# Replacements in an antibody Fv at a methyltransferase domain

The target is a methylated-DNA-[protein]-cysteine S-methyltransferase DNA binding domain-containing protein from leotiomyceta.

Target sequence: MPRSDEAQAFFHAVYSAVQEIPHGKVTTYGHIAMLVGTPQRPRQVGVCLKHLPADPSQPFNHENVPWQRVINSKGQISPRIPLTS

Starting Fv, with heavy (HC) and light (LC) chains each numbered sequentially: VH: QVQLLESGGKLVKPGGSLRLSCAASGFTFSKYNMIWIRQAPGKGLEWISYINRNSYLIIYADSLMGRFTISRDNAKNSLYLQMNSLRTEDTAVYYCARLPDFKRPWEGEEPDGSHWGQGTLVTVSS VL: DIVMTQSPLSLPVTPGEPASISCRSSQSLVGGDGNDFLEWYLQKPGQSPQLLIYLASKRASGVPDRFSGSGSGTDFTLKISRVEAEDAGVYYCMQIFEAPYTFGGGTKVEIK

All structures and binding effects here are predicted by computation, and none is measured.

## 1. LC N35M and F37L

In LC CDR1, Asn35 grazes target Met34, while Phe37 rests on target Met34 and Pro39. What happens with N35M and F37L together?

The pair is predicted to be tolerated, and the starting design remains the parent sequence. LC Met35 packs against target Met34, and LC Leu37 keeps the ring's partners. Either both replacements matter little or their effects cancel.

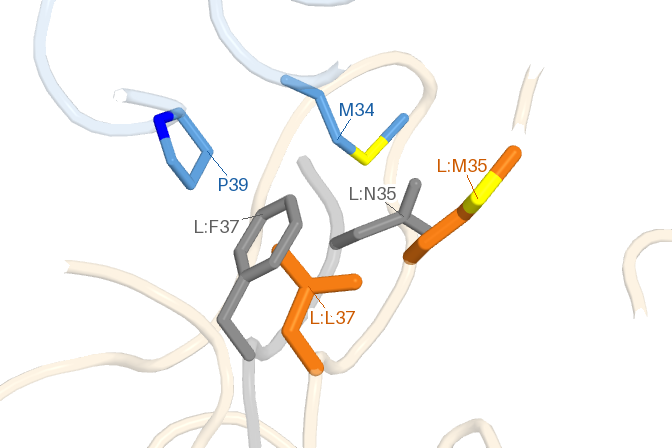
LC N35M and F37L beside target Met34 and Pro39, with old side chains gray, new ones orange and target residues blue. Here and below, any dashes link polar atoms that lie close in one sampled model; only those that persist from model to model count as bonds in the text.

## 2. HC N33L

Asn33 in HC CDR1 hydrogen-bonds to the backbone of target Leu35. How does N33L fare?

It is predicted to be damaging and is dropped. No reliable bound arrangement emerges. Leucine resembles asparagine in size but cannot hydrogen-bond through its side chain, so it probably leaves the target backbone without a partner.

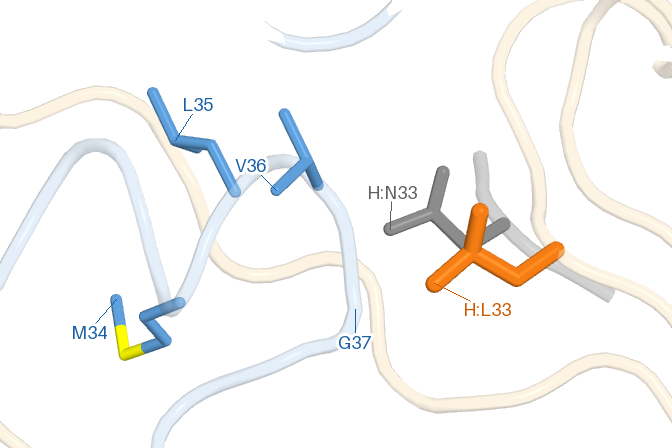
HC N33L near target Met34, Leu35, Val36 and Gly37.

## 3. HC N33H

What if HC Asn33, with its bond to the target Leu35 backbone, undergoes N33H instead?

Histidine is predicted to be harmful, leaving the docking uncertain and the parent sequence unchanged. Its ring can form hydrogen bonds, so the site seems to need asparagine's compact geometry as well as polarity.

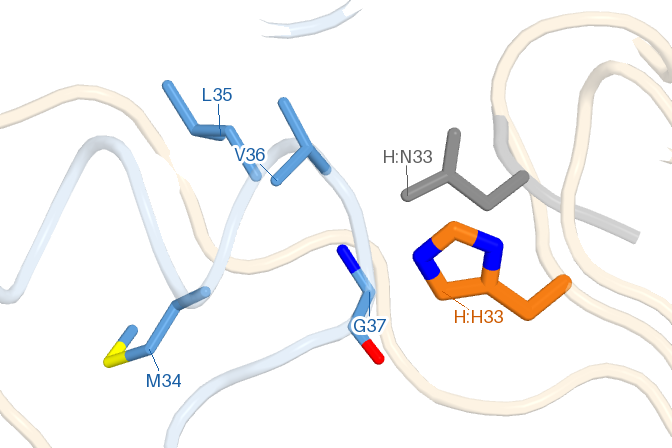
HC N33H alongside target residues Met34 through Gly37.

## 4. HC Y56W and F102E

Tyr56 in HC CDR2 covers target His12, Ala13, Ser16 and Phe60. Phe102 in HC CDR3 lies on target Met34 and makes a backbone hydrogen bond with target His31. What follows from Y56W with F102E?

The combination is predicted to be damaging and is discarded. The complex cannot be placed with confidence. Tryptophan may crowd the helix, or glutamate may put a charge against nonpolar methionine; the two explanations cannot be separated.

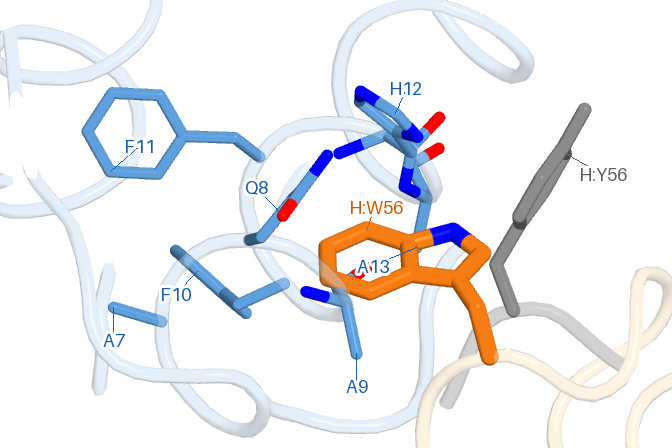
HC Y56W, laid onto the earlier pose, near target Ala9, Phe10, His12 and Ala13.

## 5. HC Y50L and LC D33M

Tyr50 in HC CDR2 bonds to the target Val36 backbone and leans on target Gly37. Asp33 in LC CDR1 touches target Met34. What do Y50L and D33M do?

Together they are predicted to be harmless, though neither is kept. HC Leu50 loses the bond and only skims Gly37, while LC Met33 settles against target Gly30 and His31. The bond may be dispensable, or the new packing may compensate.

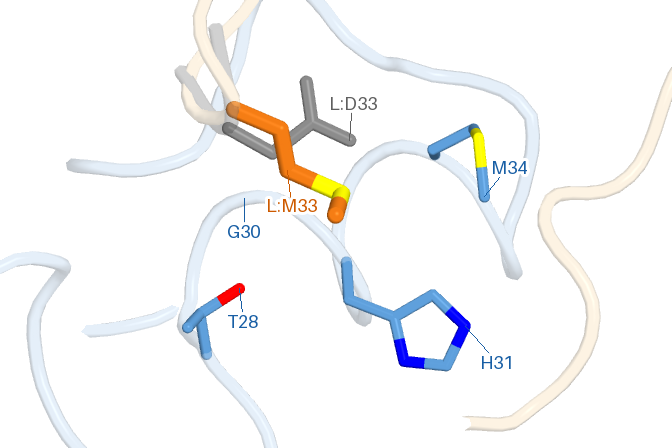
LC D33M with target Thr28, Gly30, His31 and Met34.

## 6. HC N52R and LC F97L

Asn52 in HC CDR2 lightly touches target Ala13 and Val36, and Phe97 in LC CDR3 packs against target Gln40. How does the Fv respond to N52R with F97L?

This design is predicted to be harmful and is set aside. It yields no dependable model of the complex. A long, charged arginine may fit poorly between small nonpolar residues, although the lost LC ring could contribute.

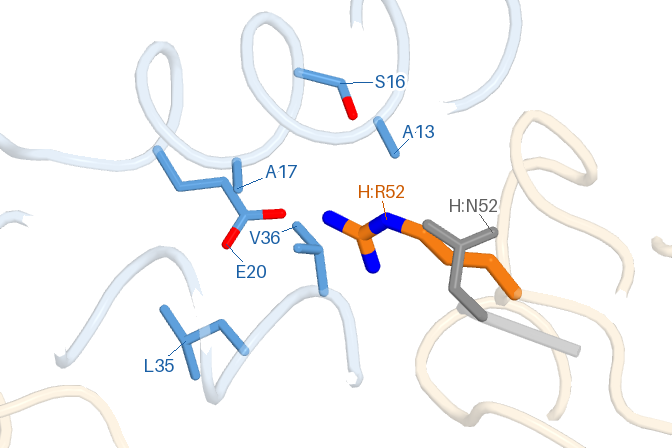
HC N52R among target Ala13, Ser16, Ala17, Glu20, Leu35 and Val36.

## 7. HC W106F and LC E98D

Trp106 in HC CDR3 nestles among target Glu20, Ile21, Pro22, Thr27, His31 and Leu35. Glu98 in LC CDR3 meets target Gln40. What comes of W106F and E98D?

Both together are predicted to be tolerated, and the parent sequence stays. HC Phe106 keeps the tryptophan's partners except Glu20 and makes a backbone hydrogen bond with target Lys25. LC Asp98 touches target Pro39 and Gln40. Retaining an aromatic ring and an acid probably preserves what these sites need.

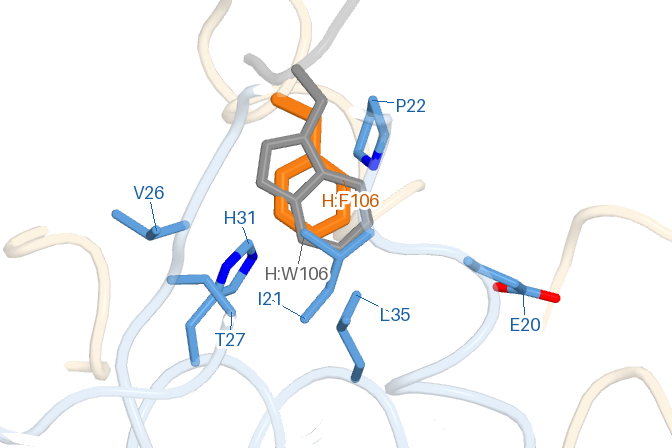
HC W106F surrounded by target Glu20, Ile21, Pro22, Thr27, His31 and Leu35.

## 8. HC Y50H and LC F97S

HC Tyr50 engages the target Val36 backbone and Gly37, while LC Phe97 rests on target Gln40. What is the effect of Y50H with F97S?

The predicted effect is harmless, and neither replacement is carried forward. HC His50 merely brushes Val36, but LC Ser97 and the LC Ser28 backbone hydrogen-bond to Gln40. HC Trp106 loses target His31, and LC Glu98 loses Gln40. The new polar contacts plausibly offset the losses.

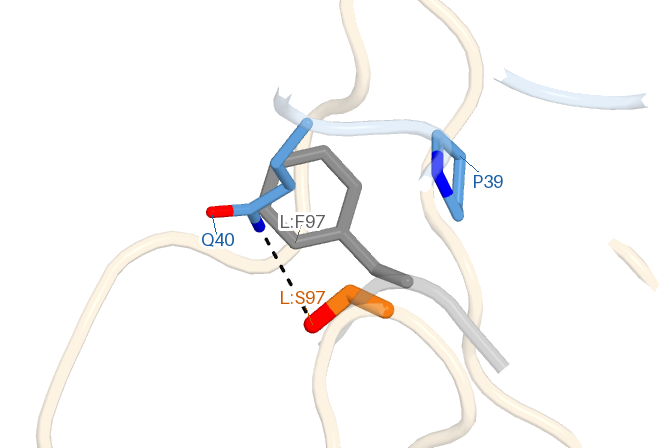
LC F97S next to target Pro39 and Gln40.

## 9. HC N52P and LC F97E

HC Asn52 skirts target Ala13 and Val36, and LC Phe97 contacts target Gln40. Where do N52P and F97E lead?

They are predicted to be damaging and are dropped, with no trustworthy placement on the target. Proline may distort HC CDR2, or a second acid beside LC Glu98 may be unfavorable. Both designs that replace HC Asn52 fare poorly, but each also changes LC Phe97.

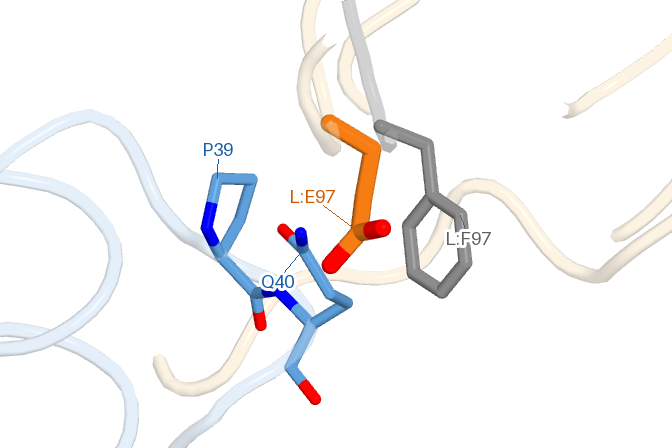
LC F97E, laid onto the earlier pose, by target Pro39 and Gln40.

## 10. HC N33F

HC Asn33 supplies a hydrogen bond to the target Leu35 backbone. What does N33F do here?

The replacement is predicted to be harmful and is not retained. Again the binding arrangement is unresolved. With leucine, histidine and phenylalanine all faring poorly, the likeliest reading is that this helix end needs a small, precisely placed polar group.

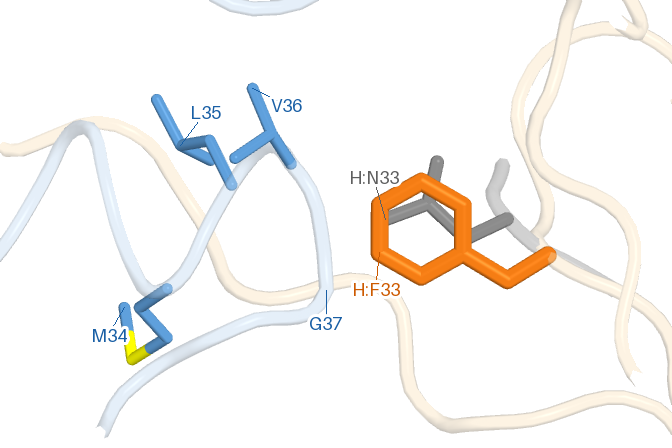
HC N33F near target Met34, Leu35, Val36 and Gly37.

## 11. LC N35Y

LC Asn35 makes only glancing contact with target Met34. How does N35Y compare?

Tyrosine is predicted to be strongly advantageous, and this design becomes the parent sequence. LC Tyr35 packs on Met34, and nearby LC Asp33 gains a hydrogen bond to target Thr28. Aromatic rings pair well with methionine's sulfur and may steady the loop. Methionine here also reached Met34 in design 1 without a gain, suggesting that the ring matters, though F37L clouds that comparison.

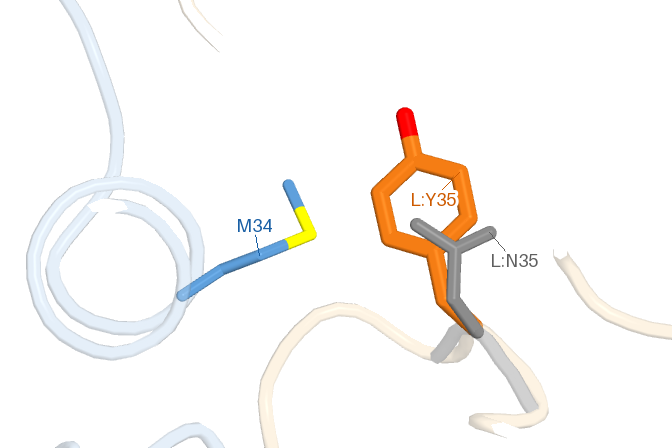
LC N35Y beside target Met34.

## 12. HC L57I

Leu57 in HC CDR2 lies loosely against target Ala9, Phe10, Ala13, Val36 and Thr38. What happens with its isomer, in L57I?

The replacement is predicted to be severely damaging and is discarded. HC Ile57 packs on Phe10 and Ala13, so the contacts do not explain the loss. Branching closer to the backbone might strain the local structure.

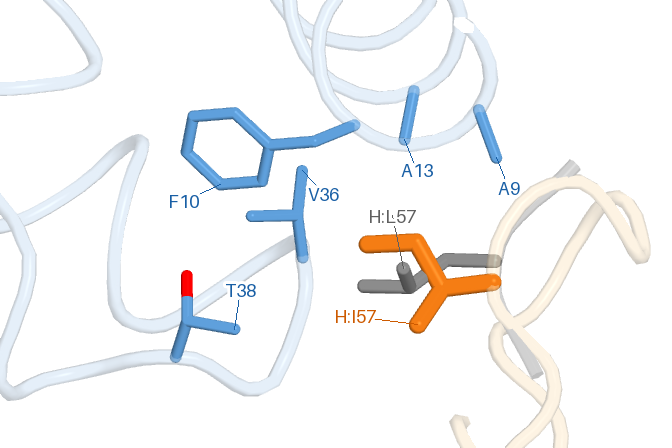
HC L57I amid target Ala9, Phe10, Ala13, Val36 and Thr38.

## 13. HC K103R and E110P

In HC CDR3, Lys103 forms a salt bridge with target Glu20 and packs on target Leu35, while Glu110 has no lasting target contact. What results from K103R with E110P?

The pair is predicted to be helpful, and both join LC N35Y in the parent sequence. HC Arg103 keeps the same interactions, and HC Pro110 makes no steady contact, so the contacts leave the gain unexplained. Arginine may hold the carboxylate better, or proline may stiffen the loop; neither is tested alone.

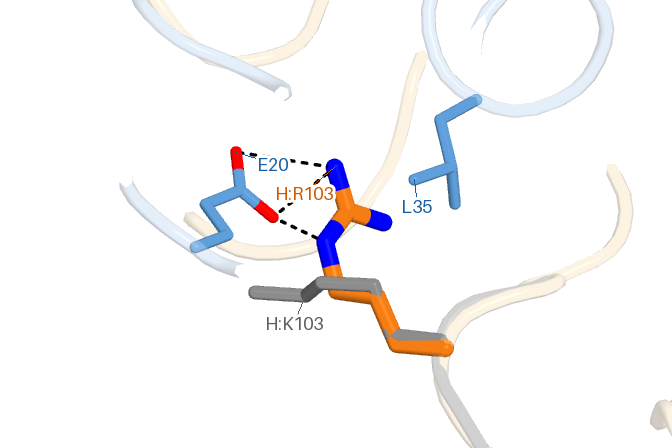
HC K103R with target Glu20 and Leu35.

## 14. HC Y56N

HC Tyr56 spreads across target His12, Ala13, Ser16 and Phe60. How does Y56N affect the design?

It is predicted to be very harmful, so tyrosine stays. HC Asn56 reaches only Ala13. The small amide probably cannot cover the broad surface that the ring buries.

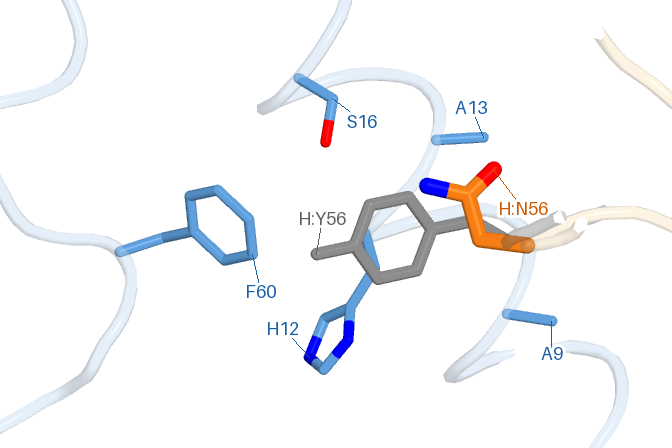
HC Y56N facing target Ala9, His12, Ala13, Ser16 and Phe60.

## 15. HC E107Y

Glu107 in HC CDR3 just brushes target Pro22. What does E107Y change?

Tyrosine is predicted to be tolerated, without displacing the parent sequence. HC Tyr107 packs against Pro22, as rings often do with proline, but the contact may be too peripheral to matter.

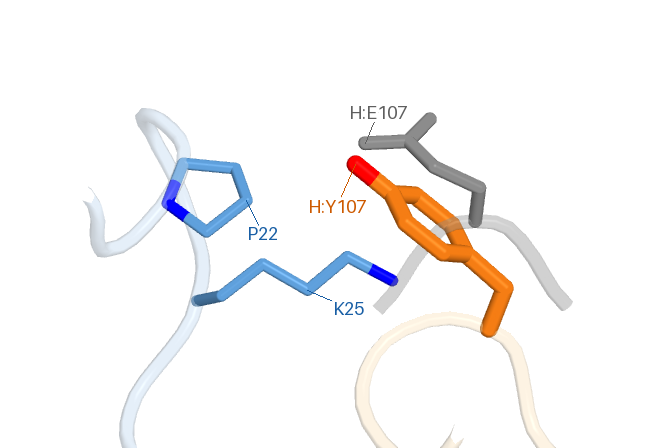
HC E107Y near target Pro22 and Lys25.

## 16. HC N54L and LC F97Q

Asn54 in HC CDR2 hydrogen-bonds to target Ser16, and LC Phe97 now rests on target Pro39 and Gln40. How do N54L and F97Q fare?

A highly damaging effect is predicted, and both are dropped. HC Leu54 loses the bond, and LC Gln97 keeps only Pro39. Although LC Glu98 gains Pro39, LC Tyr35 leaves target Met34, LC Phe37 leaves Pro39, and LC Tyr101 loses its bond to the target Gly37 backbone. The LC appears to shift, but either replacement could be responsible.

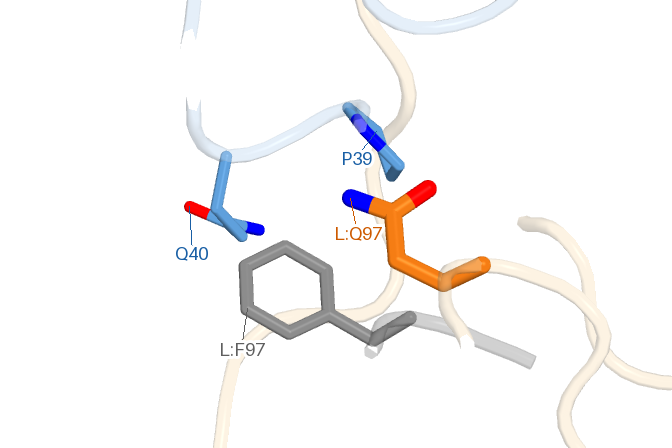
LC F97Q beside target Pro39 and Gln40.

## 17. LC E98L

LC Glu98 packs against target Gln40. What follows from E98L?

Leucine is predicted to be markedly harmful and is not kept. It still touches Gln40, but LC Tyr35 loses target Met34 and LC Tyr101 loses its bond to the target Gly37 backbone. Since aspartate was tolerated in design 7, an acidic or polar group here may help position the LC loops.

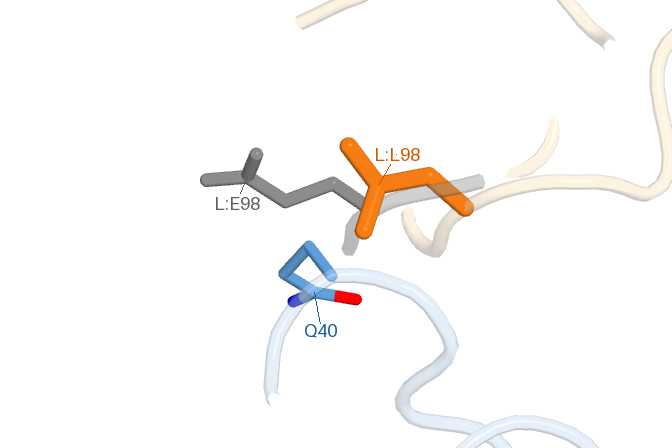
LC E98L next to target Gln40.

## 18. HC R103K and W106Q

HC Arg103 pairs with target Glu20 and touches target Leu35. HC Trp106 contacts both, along with target Ile21, Pro22, Thr27 and His31, and makes a backbone hydrogen bond with target Lys25. What do R103K and W106Q do together?

They are predicted to be severely damaging, and the parent sequence stands. No credible bound model forms. Lysine supported the interface earlier, as did phenylalanine at HC 106, so losing the aromatic ring is the likelier cause, though it is not isolated.

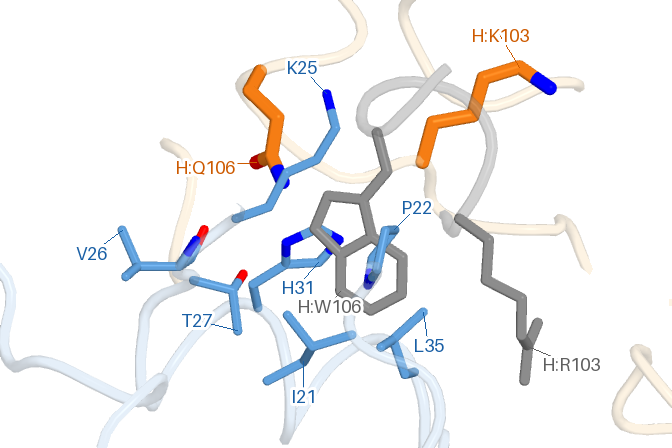
HC R103K and W106Q, laid onto the earlier pose, near target Ile21, Pro22, Thr27, His31 and Leu35.

## What the predictions favor

The best overall is design 13, carrying LC N35Y, HC K103R and HC E110P. It is predicted to be far better than the start, with moderate confidence in its interface.

Final sequence: VH: QVQLLESGGKLVKPGGSLRLSCAASGFTFSKYNMIWIRQAPGKGLEWISYINRNSYLIIYADSLMGRFTISRDNAKNSLYLQMNSLRTEDTAVYYCARLPDFRRPWEGEPPDGSHWGQGTLVTVSS VL: DIVMTQSPLSLPVTPGEPASISCRSSQSLVGGDGYDFLEWYLQKPGQSPQLLIYLASKRASGVPDRFSGSGSGTDFTLKISRVEAEDAGVYYCMQIFEAPYTFGGGTKVEIK

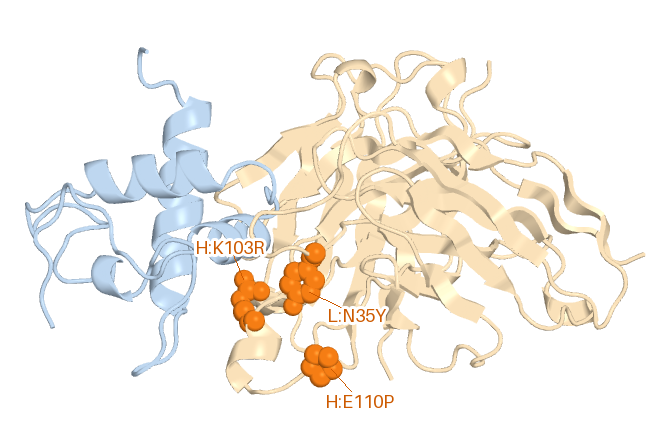
The final complex, with the target pale blue, the binder pale orange and side chains that differ from the start as orange spheres.

The predictions favor aromatic cover on the target's helices and adjoining loops. LC Tyr35, which brings the largest gain, joins LC Phe37 and HC Phe102 around target Met34. HC Tyr56 covers the patch around target Ala13. An aromatic at HC 106, tryptophan or possibly phenylalanine, fills the site around target Ile21, Pro22 and Leu35.

Among polar contacts, the models favor asparagine at HC 33 for the target Leu35 backbone, and a positive charge at HC 103 for target Glu20, preferably arginine accompanied by HC Pro110. They also favor an acid at LC 98 near target Gln40 and an intact bond from LC Tyr101 to the target Gly37 backbone. HC Asn52 and Asn54 are worth retaining, on the weaker evidence of paired replacements, while HC 50 and 107 appear more permissive.

The predictions argue against bulky or nonpolar side chains at HC 33, isoleucine for HC Leu57, leucine at LC 98, and trading the ring at HC 56, and probably HC 106, for an amide.